A binder for this site on the HPr family phosphocarrier from Eubacteriales has a mixed surface to deal with. Exposed leucines lie beside serine hydroxyls and charges of both signs, so covering the greasy parts risks taking water away from polar groups, which then need new partners.

The target sequence is: MVCQKVKIKNPAGLHLRPAGKLCDEAIKYKSKISFQRGTMITNVKSLLSVLAAGIKYNDEIEFVCEGEDEEEALAGIVLVIQNGLGE

The starting design is a helical minibinder of 92 residues: MSEVFEKFMKKLRKLIKKVKKTLEKEGSDDSRDALRGAREIMDYVYDYVVNGVELSLPRKEAIVEVLQIVAEKYDPKHAEEMVRMAKKILGL

The predicted pose of the binder on its target:
């Protein structure tokens, strides 16, 4: 299990377009990929779950990857977020 | 509820077909997001109605928001009706 805190810099948060890009990356990996904010755990492979989390600009969330390819998954997730999730 | 649910699911399947045709033709990010969202809506609403799986208020709101966006773009004639049906089904 690996984890990393990431700050979301998308101006409108994880709305439809960046949420979709995040899902596109997450589904590449066999690992379970989630993020935490407080006590809520969100499945990153579900578009509606990511949207329901209500993540806004400058929110810090912790990604958790667990599985065979967990390190690759975390690195991939962090990279696409740093690249702006298509924004 | 059962009649509204069946009508809604039928319309949602038609919407998904329209989105799939657009995705096959254009291959756009918008159509890919729309297809993913519409398919997830179908699964969540089915489980809610048929299997009694609870949905939090934020998830119900996300379902309606995505449905409105997708239906207005891909089946505008029926968008308002589909959103009304979804709200009724979800108890909103």
């Amino acid at each position: 299990m690996v984890c990393q805190k990431v700050k979301i810099k998308n101006p409108a948060g994880l709305h439809l377009r960046p949420a979709g890009k995040l899902c596109d990356e997450a589904i590449k990996y066999k690992s379970k990929i989630s993020f935490q904010r407080g006590t809520m755990i969100t499945n990153v492979k579900s578009l509606l779950s990511v949207l329901a989390a209500g993540i806004k600009y400058n929110d810090e969330i912790e990604f958790v990857c667990e599985g065979e390819d967990e390190e690759e998954a975390l690195a991939g997730i962090v990279l696409v977020i740093q690249n702006g999730l298509g924004e | 509820m059962s009649e509204v649910f069946e009508k809604f699911m039928k319309k949602l399947r038609k919407l998904i077909k329209k989105v799939k045709k657009t995705l096959e033709k254009e291959g756009s990010d918008d159509s890919r997001d729309a297809l993913r969202g519409a398919r997830e809506i179908m699964d969540y609403v089915y489980d809610y109605v048929v299997n009694g799986v609870e949905l939090s208020l934020p998830r119900k709101e996300a379902i309606v928001e995505v449905l409105q966006i997708v239906a207005e773009k891909y089946d505008p004639k029926h968008a308002e009706e589909m959103v009304r049906m979804a709200k009724k089904i979800l108890g909103l």

All structures here are predictions, and every verdict on binding comes from a computed assessment of the interface, with nothing measured. The binder faces the target with its helices 2 and 3. Each mutant is made from, and compared with, the best design so far, which I call the template.

## Mutant 1: p.Gly37Tyr

Binder Gly37, in helix 2, only grazes target Leu47 and Leu48. Replacing it with tyrosine is predicted to impair binding severely. No reliable bound arrangement emerges, so there are no new contacts to read. The likely trouble is space: glycine lets a helix lie very close to its partner, and an aromatic ring would hold the two apart.

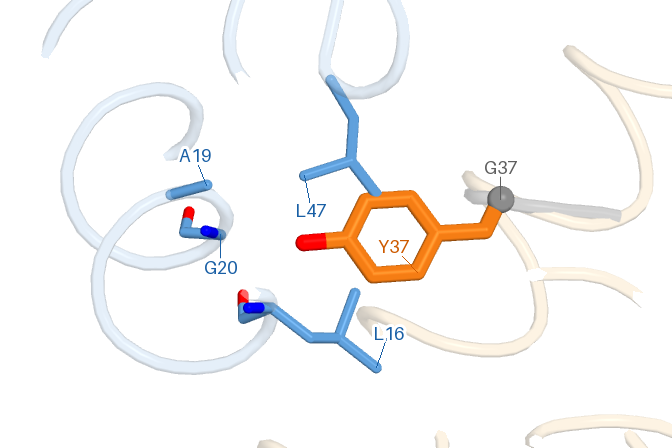
The p.Gly37Tyr mutant is laid onto the template's pose, with the old residue in gray, the new one in orange, and target Leu16, Ala19, Gly20 and Leu47 in blue. The close-ups each come from a single predicted structure, whose polar contacts are dashed; some don't hold up in repeat predictions, and the text doesn't count them.

## Mutant 2: p.Glu40Ser

Binder Glu40 lies against target Ser46, Leu47 and Leu48, hydrogen bonding to the serine and to the backbone of both leucines. With serine in its place, the design ranks far lower and cannot be placed on the target with confidence. A carboxylate is a good acceptor for exposed backbone NH groups at the start of a helix, and serine is probably too short to reach them.

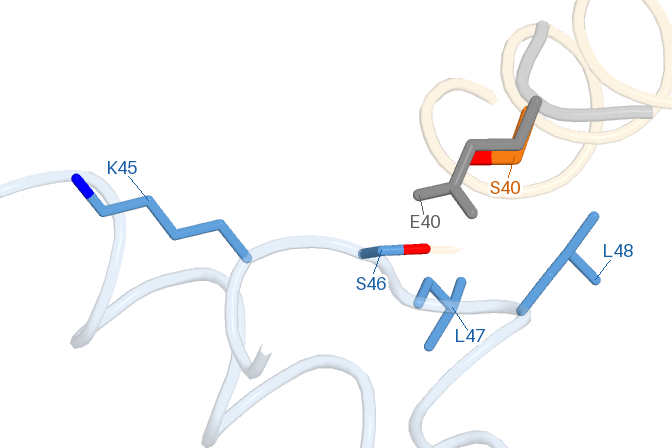
The p.Glu40Ser mutation is shown with target Lys45, Ser46, Leu47 and Leu48.

## Mutant 3: p.Glu40Tyr

The same glutamate, with its hydrogen bonds to target Ser46 and the neighboring backbone, now becomes tyrosine. This mutant underperforms badly in silico, and its docking is uncertain. Since a short and a long hydroxyl-bearing side chain both fail, the site seems to need the charge and shape of the carboxylate.

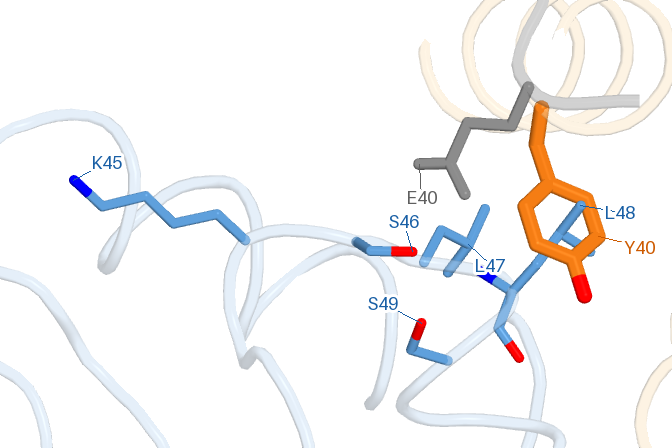
The p.Glu40Tyr mutant is overlaid on the template's pose beside target Lys45, Ser46, Leu47, Leu48 and Ser49.

## Mutant 4: p.Ile41Met

Methionine replaces binder Ile41, a helix 2 residue in marginal contact with target Leu48. The ranking hardly moves, and the template keeps isoleucine. Methionine also just brushes Leu48, which suggests that either hydrophobic side chain serves at this fringe.

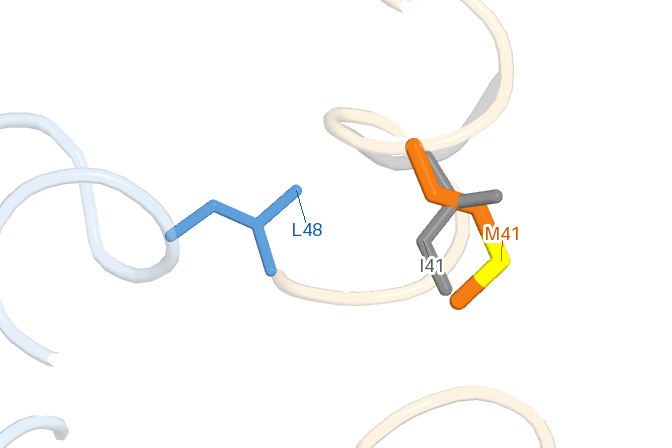
The p.Ile41Met mutation appears next to target Leu48.

## Mutant 5: p.Ala62Asp

In helix 3, binder Ala62 rests against target Ala52. Aspartate here is predicted to be very harmful, and no convincing complex forms. A plausible reason is that a tight nonpolar contact now has to bury a larger, charged group with nothing to pair it with.

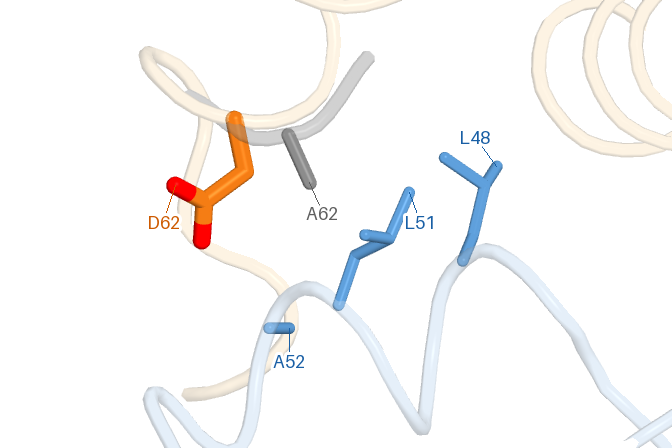
The p.Ala62Asp mutation is drawn with target Leu48, Leu51 and Ala52.

## Mutant 6: p.Ala62Phe

Phenylalanine takes the place of the same alanine, opposite target Ala52. The mutant ranks far below the template, again without a trustworthy pose. Hydrophobicity alone evidently does not suffice. Taken with the aspartate result, this points to a position with room for only a small side chain.

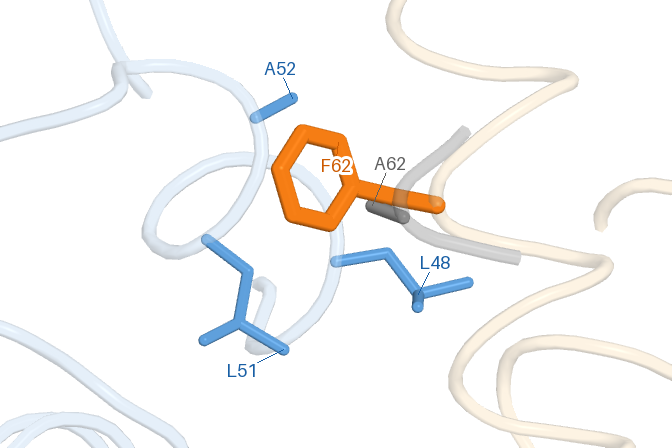
Target Leu48, Leu51 and Ala52 are shown around p.Ala62Phe.

## Mutant 7: p.Asp30Glu

Binder Asp30, in helix 2, forms a salt bridge with target Arg17, and glutamate lengthens it by a methylene. The mutation is predicted to be harmless but brings no gain, so it is not kept. Glu30 has no persistent target contact. Perhaps a negative charge in the neighborhood is enough, even without a fixed ion pair.

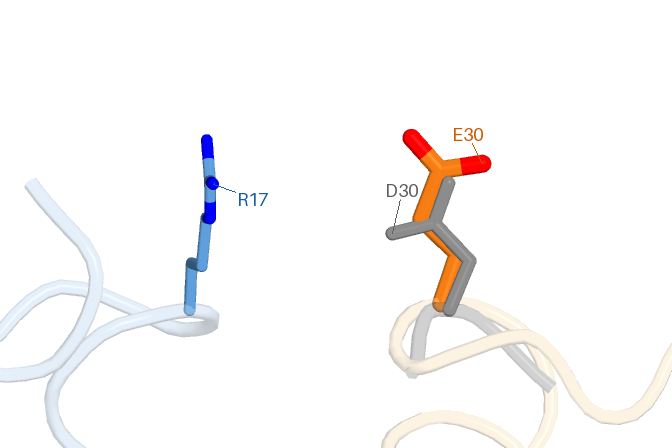
The p.Asp30Glu mutation is shown near target Arg17.

## Mutant 8: p.Arg59Glu

Binder Arg59, in helix 3, hydrogen bonds to target Ser49 and leans on both Ser49 and Ala52. Reversing its charge is predicted to improve binding greatly, and this mutant becomes the template. Glu59 only skims Ala52, so direct contacts do not explain the gain. It may relieve crowding by the long arginine, or a more negative binder may better suit a target face carrying Arg17, Lys21 and Lys45.

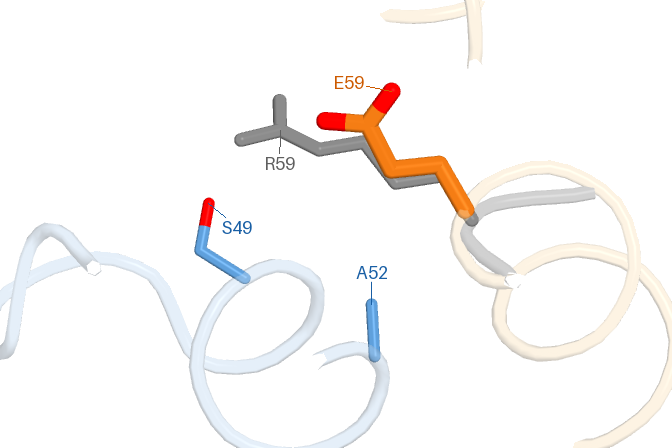
The p.Arg59Glu mutation appears with target Ser49 and Ala52.

## Mutant 9: p.Asp33Ile

In the new template, binder Asp33 in helix 2 pairs with target Arg17 but also sits near the like charge of target Asp24. The isoleucine mutant outperforms the template in silico and is carried forward, together with Glu59. Ile33 nestles against target Leu16, Arg17 and Gly20, while binder Asp29 gains packing against target Lys21. Removing a repulsion and covering nonpolar surface probably outweigh the lost salt bridge, though this mutant cannot separate the two effects.

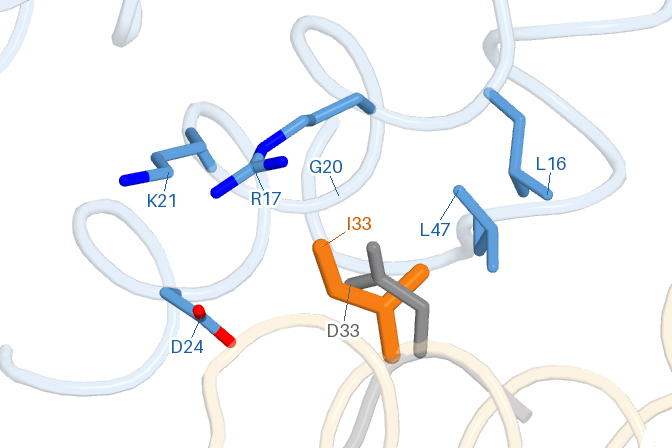
The p.Asp33Ile mutation is shown among target Leu16, Arg17, Gly20, Lys21, Asp24 and Leu47.

## Mutant 10: p.Asp30Tyr

Binder Asp30, still paired with target Arg17, changes to tyrosine. The design ranks lower, so aspartate stays. Tyr30 does lie against the arginine, but contact with a neutral ring appears to be a poor trade for charge attraction.

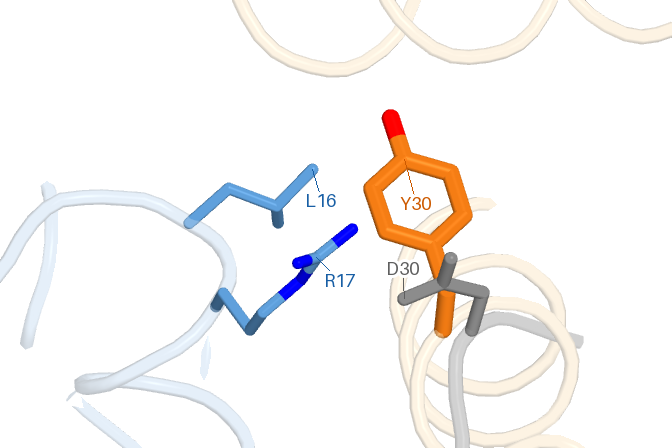
Target Leu16 and Arg17 are drawn beside p.Asp30Tyr.

## Mutant 11: p.Arg36Ile

Binder Arg36, in helix 2, touches target Cys23 and Leu47 and forms a salt bridge with target Asp24. Substituting isoleucine is predicted to impair binding. Only the Leu47 contact survives. Arginine likely fits because it does two jobs, offering a long aliphatic stem for packing and a charged tip for the acid.

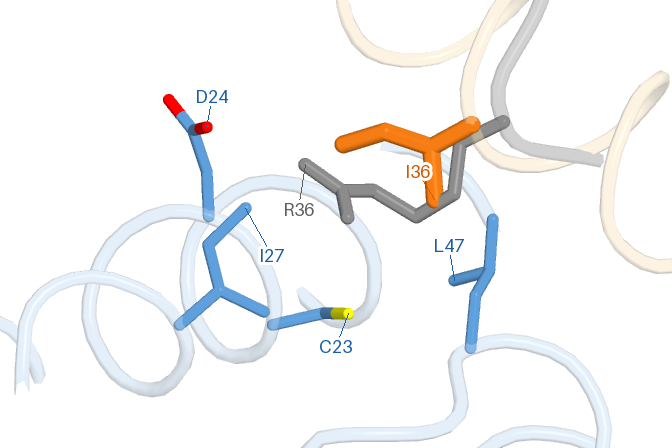
The p.Arg36Ile mutation is shown with target Cys23, Asp24, Ile27 and Leu47.

## Mutant 12: p.Val50Lys

Lysine replaces binder Val50, a helix 2 residue with no lasting hold on the target. Predicted binding is essentially unchanged, and the template retains valine. Lys50 finds no target partner either, presumably because the position lies outside the interface.

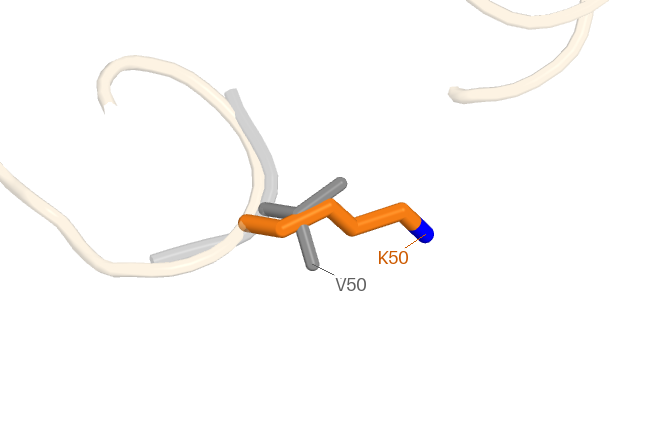
The p.Val50Lys mutation is shown with no target residue near enough to draw.

## Mutant 13: p.Tyr44Arg

Binder Tyr44, in helix 2, hydrogen bonds to target Ser46 and Ser49 and lies against target Leu48. The arginine mutant ranks about level with the template and is not adopted. Arg44 reproduces those contacts, and binder Ile41 now packs against Leu48 as well. What seems to count is a long side chain with a nonpolar body and a hydrogen-bonding end, aromatic or otherwise.

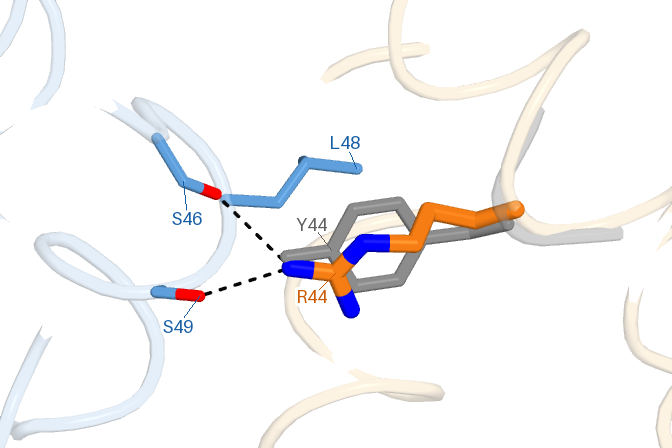
The p.Tyr44Arg mutation appears alongside target Ser46, Leu48 and Ser49.

## Mutant 14: p.Asp30Ser

Serine now stands in for binder Asp30, the salt bridge partner of target Arg17. The predicted harm is large. Ser30 makes no stable target contact, the binder shifts its position, and binder Glu40 loses its hydrogen bond to target Ser46. Both neutral replacements at position 30 do poorly while glutamate is tolerated, which suggests that the charge matters. One caveat is that glutamate was tested with binder Asp33 still present, and that acid may have covered for it.

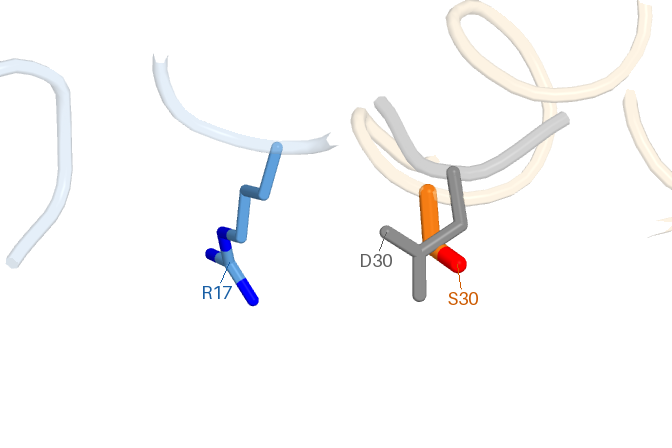
Target Arg17 is drawn with the p.Asp30Ser mutation.

## Mutant 15: p.Val66Asn

Binder Val66, in helix 3, makes a hydrophobic contact with target Leu48. Changing it to asparagine drops the design far down the ranking. Asn66 touches both Leu48 and Leu51 of the target, but an amide pressed against leucines probably gives up its water without getting hydrogen bonds in return.

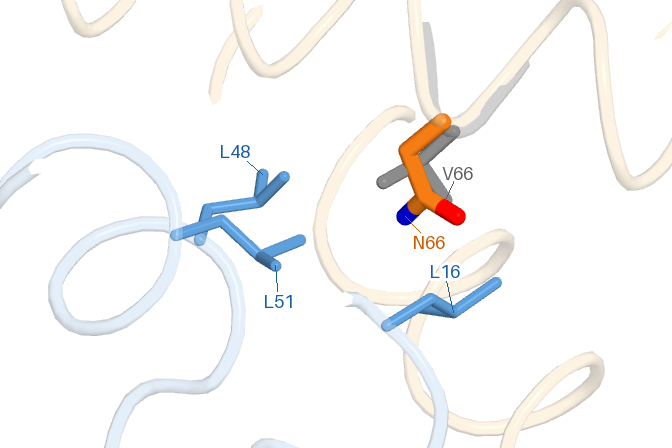
The p.Val66Asn mutation is shown with target Leu16, Leu48 and Leu51.

## Mutant 16: p.Val66Met

The same valine, resting on target Leu48, becomes methionine. This mutant underperforms in silico, though less severely than the asparagine one. Met66 reaches target Leu16, Leu47 and Leu51 but leaves Leu48, and binder Glu40 loses its packing against Leu48 too. The likely lesson is that the position wants a compact shape as well as nonpolar character, and touching more residues need not mean fitting better.

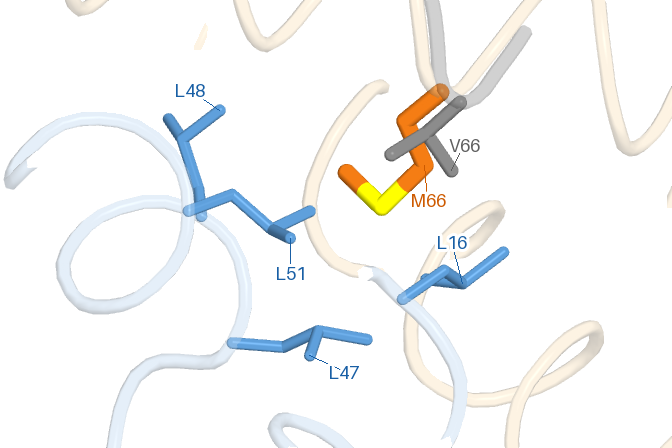
The p.Val66Met mutation is shown among target Leu16, Leu47, Leu48 and Leu51.

## Mutant 17: p.Pro58Tyr

Binder Pro58, early in helix 3, sits against target Ala52. Tyrosine at this position is predicted to impair binding sharply. Tyr58 still contacts Ala52, so the contacts offer no clear explanation. The ring may be too bulky, or proline may help set the geometry at the start of the helix.

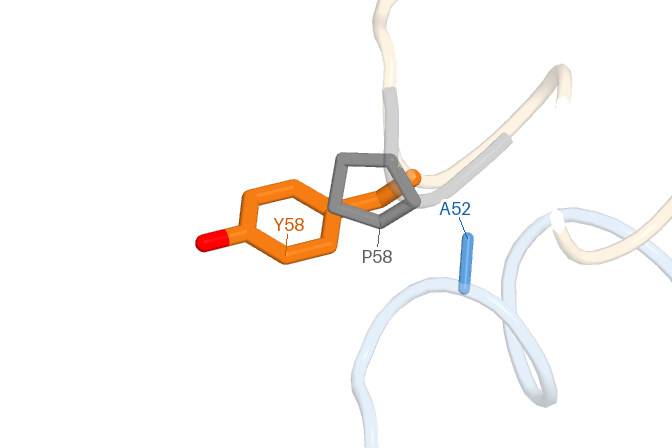
The p.Pro58Tyr mutation appears next to target Ala52.

## Mutant 18: p.Arg32Asp

Binder Arg32, in helix 2, forms a salt bridge with target Asp24. With aspartate there, the design ranks lower than the template. Asp32 puts a negative charge close to Asp24, and turning an attraction into a repulsion is the simplest reading of the loss.

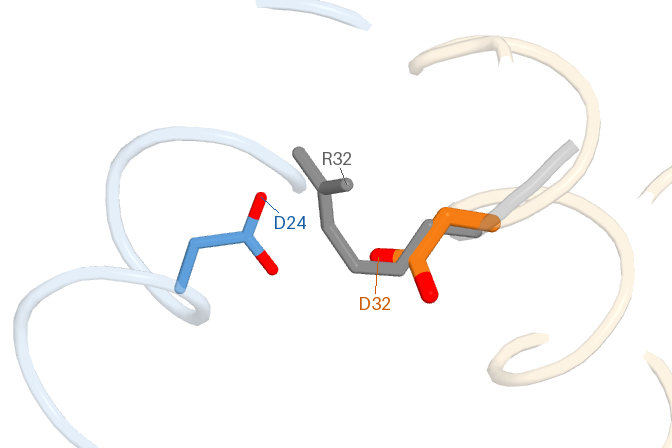
The p.Arg32Asp mutation is drawn with target Asp24.

## Mutant 19: p.Ile69Val

Binder Ile69, in helix 3, contacts target Leu16, and valine shortens it by one carbon. The mutation is predicted to be neutral, and the template stays as it is. Val69 still reaches Leu16, so the extra carbon appears dispensable.

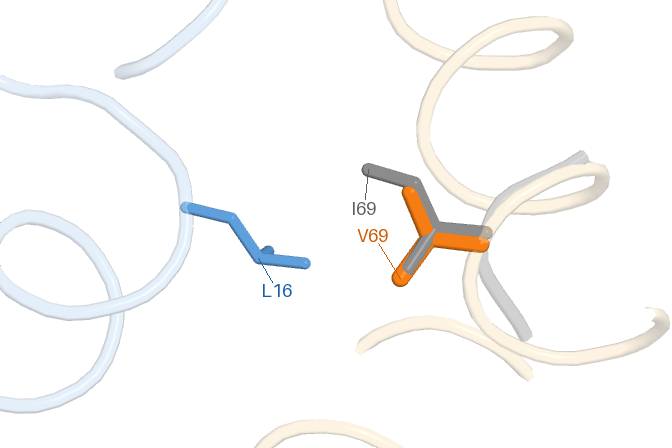
The p.Ile69Val mutation is shown beside target Leu16.

## What this target wants from a binder

The best design overall is mutant 9, which carries p.Arg59Glu and p.Asp33Ile. It ranks far higher than the starting design, and its interface is predicted with confidence.

Its sequence is: MSEVFEKFMKKLRKLIKKVKKTLEKEGSDDSRIALRGAREIMDYVYDYVVNGVELSLPEKEAIVEVLQIVAEKYDPKHAEEMVRMAKKILGL

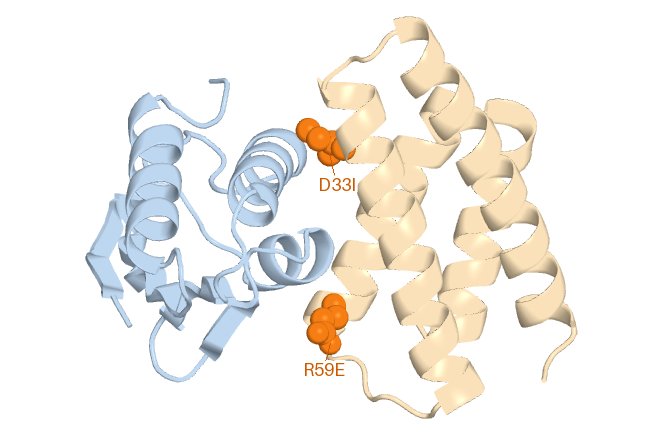
The whole final complex is shown with the target in pale blue, the binder in pale orange, and the side chains that differ from the start as orange spheres.

The predictions favor a polar anchor flanked by closely fitted nonpolar side chains. The anchor is binder Glu40, whose carboxylate meets target Ser46 and the backbone of Leu47 and Leu48. Next to it, binder position 44 can be tyrosine or arginine, either of which reaches the target's Ser46 and Ser49.

Over the target's leucines and Ala52, the preferred binder residues are small or compact: Gly37, Pro58, Ala62 and Val66. Isoleucine is favored over aspartate at binder position 33, facing target Leu16 and Gly20, and either isoleucine or valine serves at position 69. Binder positions 41 and 50 tolerate the replacements tried.

Around the rim, the predictions favor complementary charges, with an acid at binder position 30 near target Arg17 and arginines at binder positions 32 and 36 for target Asp24. Binder Asp29 pairs with target Lys21, although no mutant tests it. At binder position 59, glutamate is strongly preferred to arginine despite making little contact.

The changes to avoid, by these predictions, are replacing Glu40 with a neutral hydroxyl-bearing residue, adding bulk at binder positions 37, 58, 62 or 66, pressing polar groups against the target's leucines, removing the negative charge near its Arg17, and placing an acid beside its Asp24.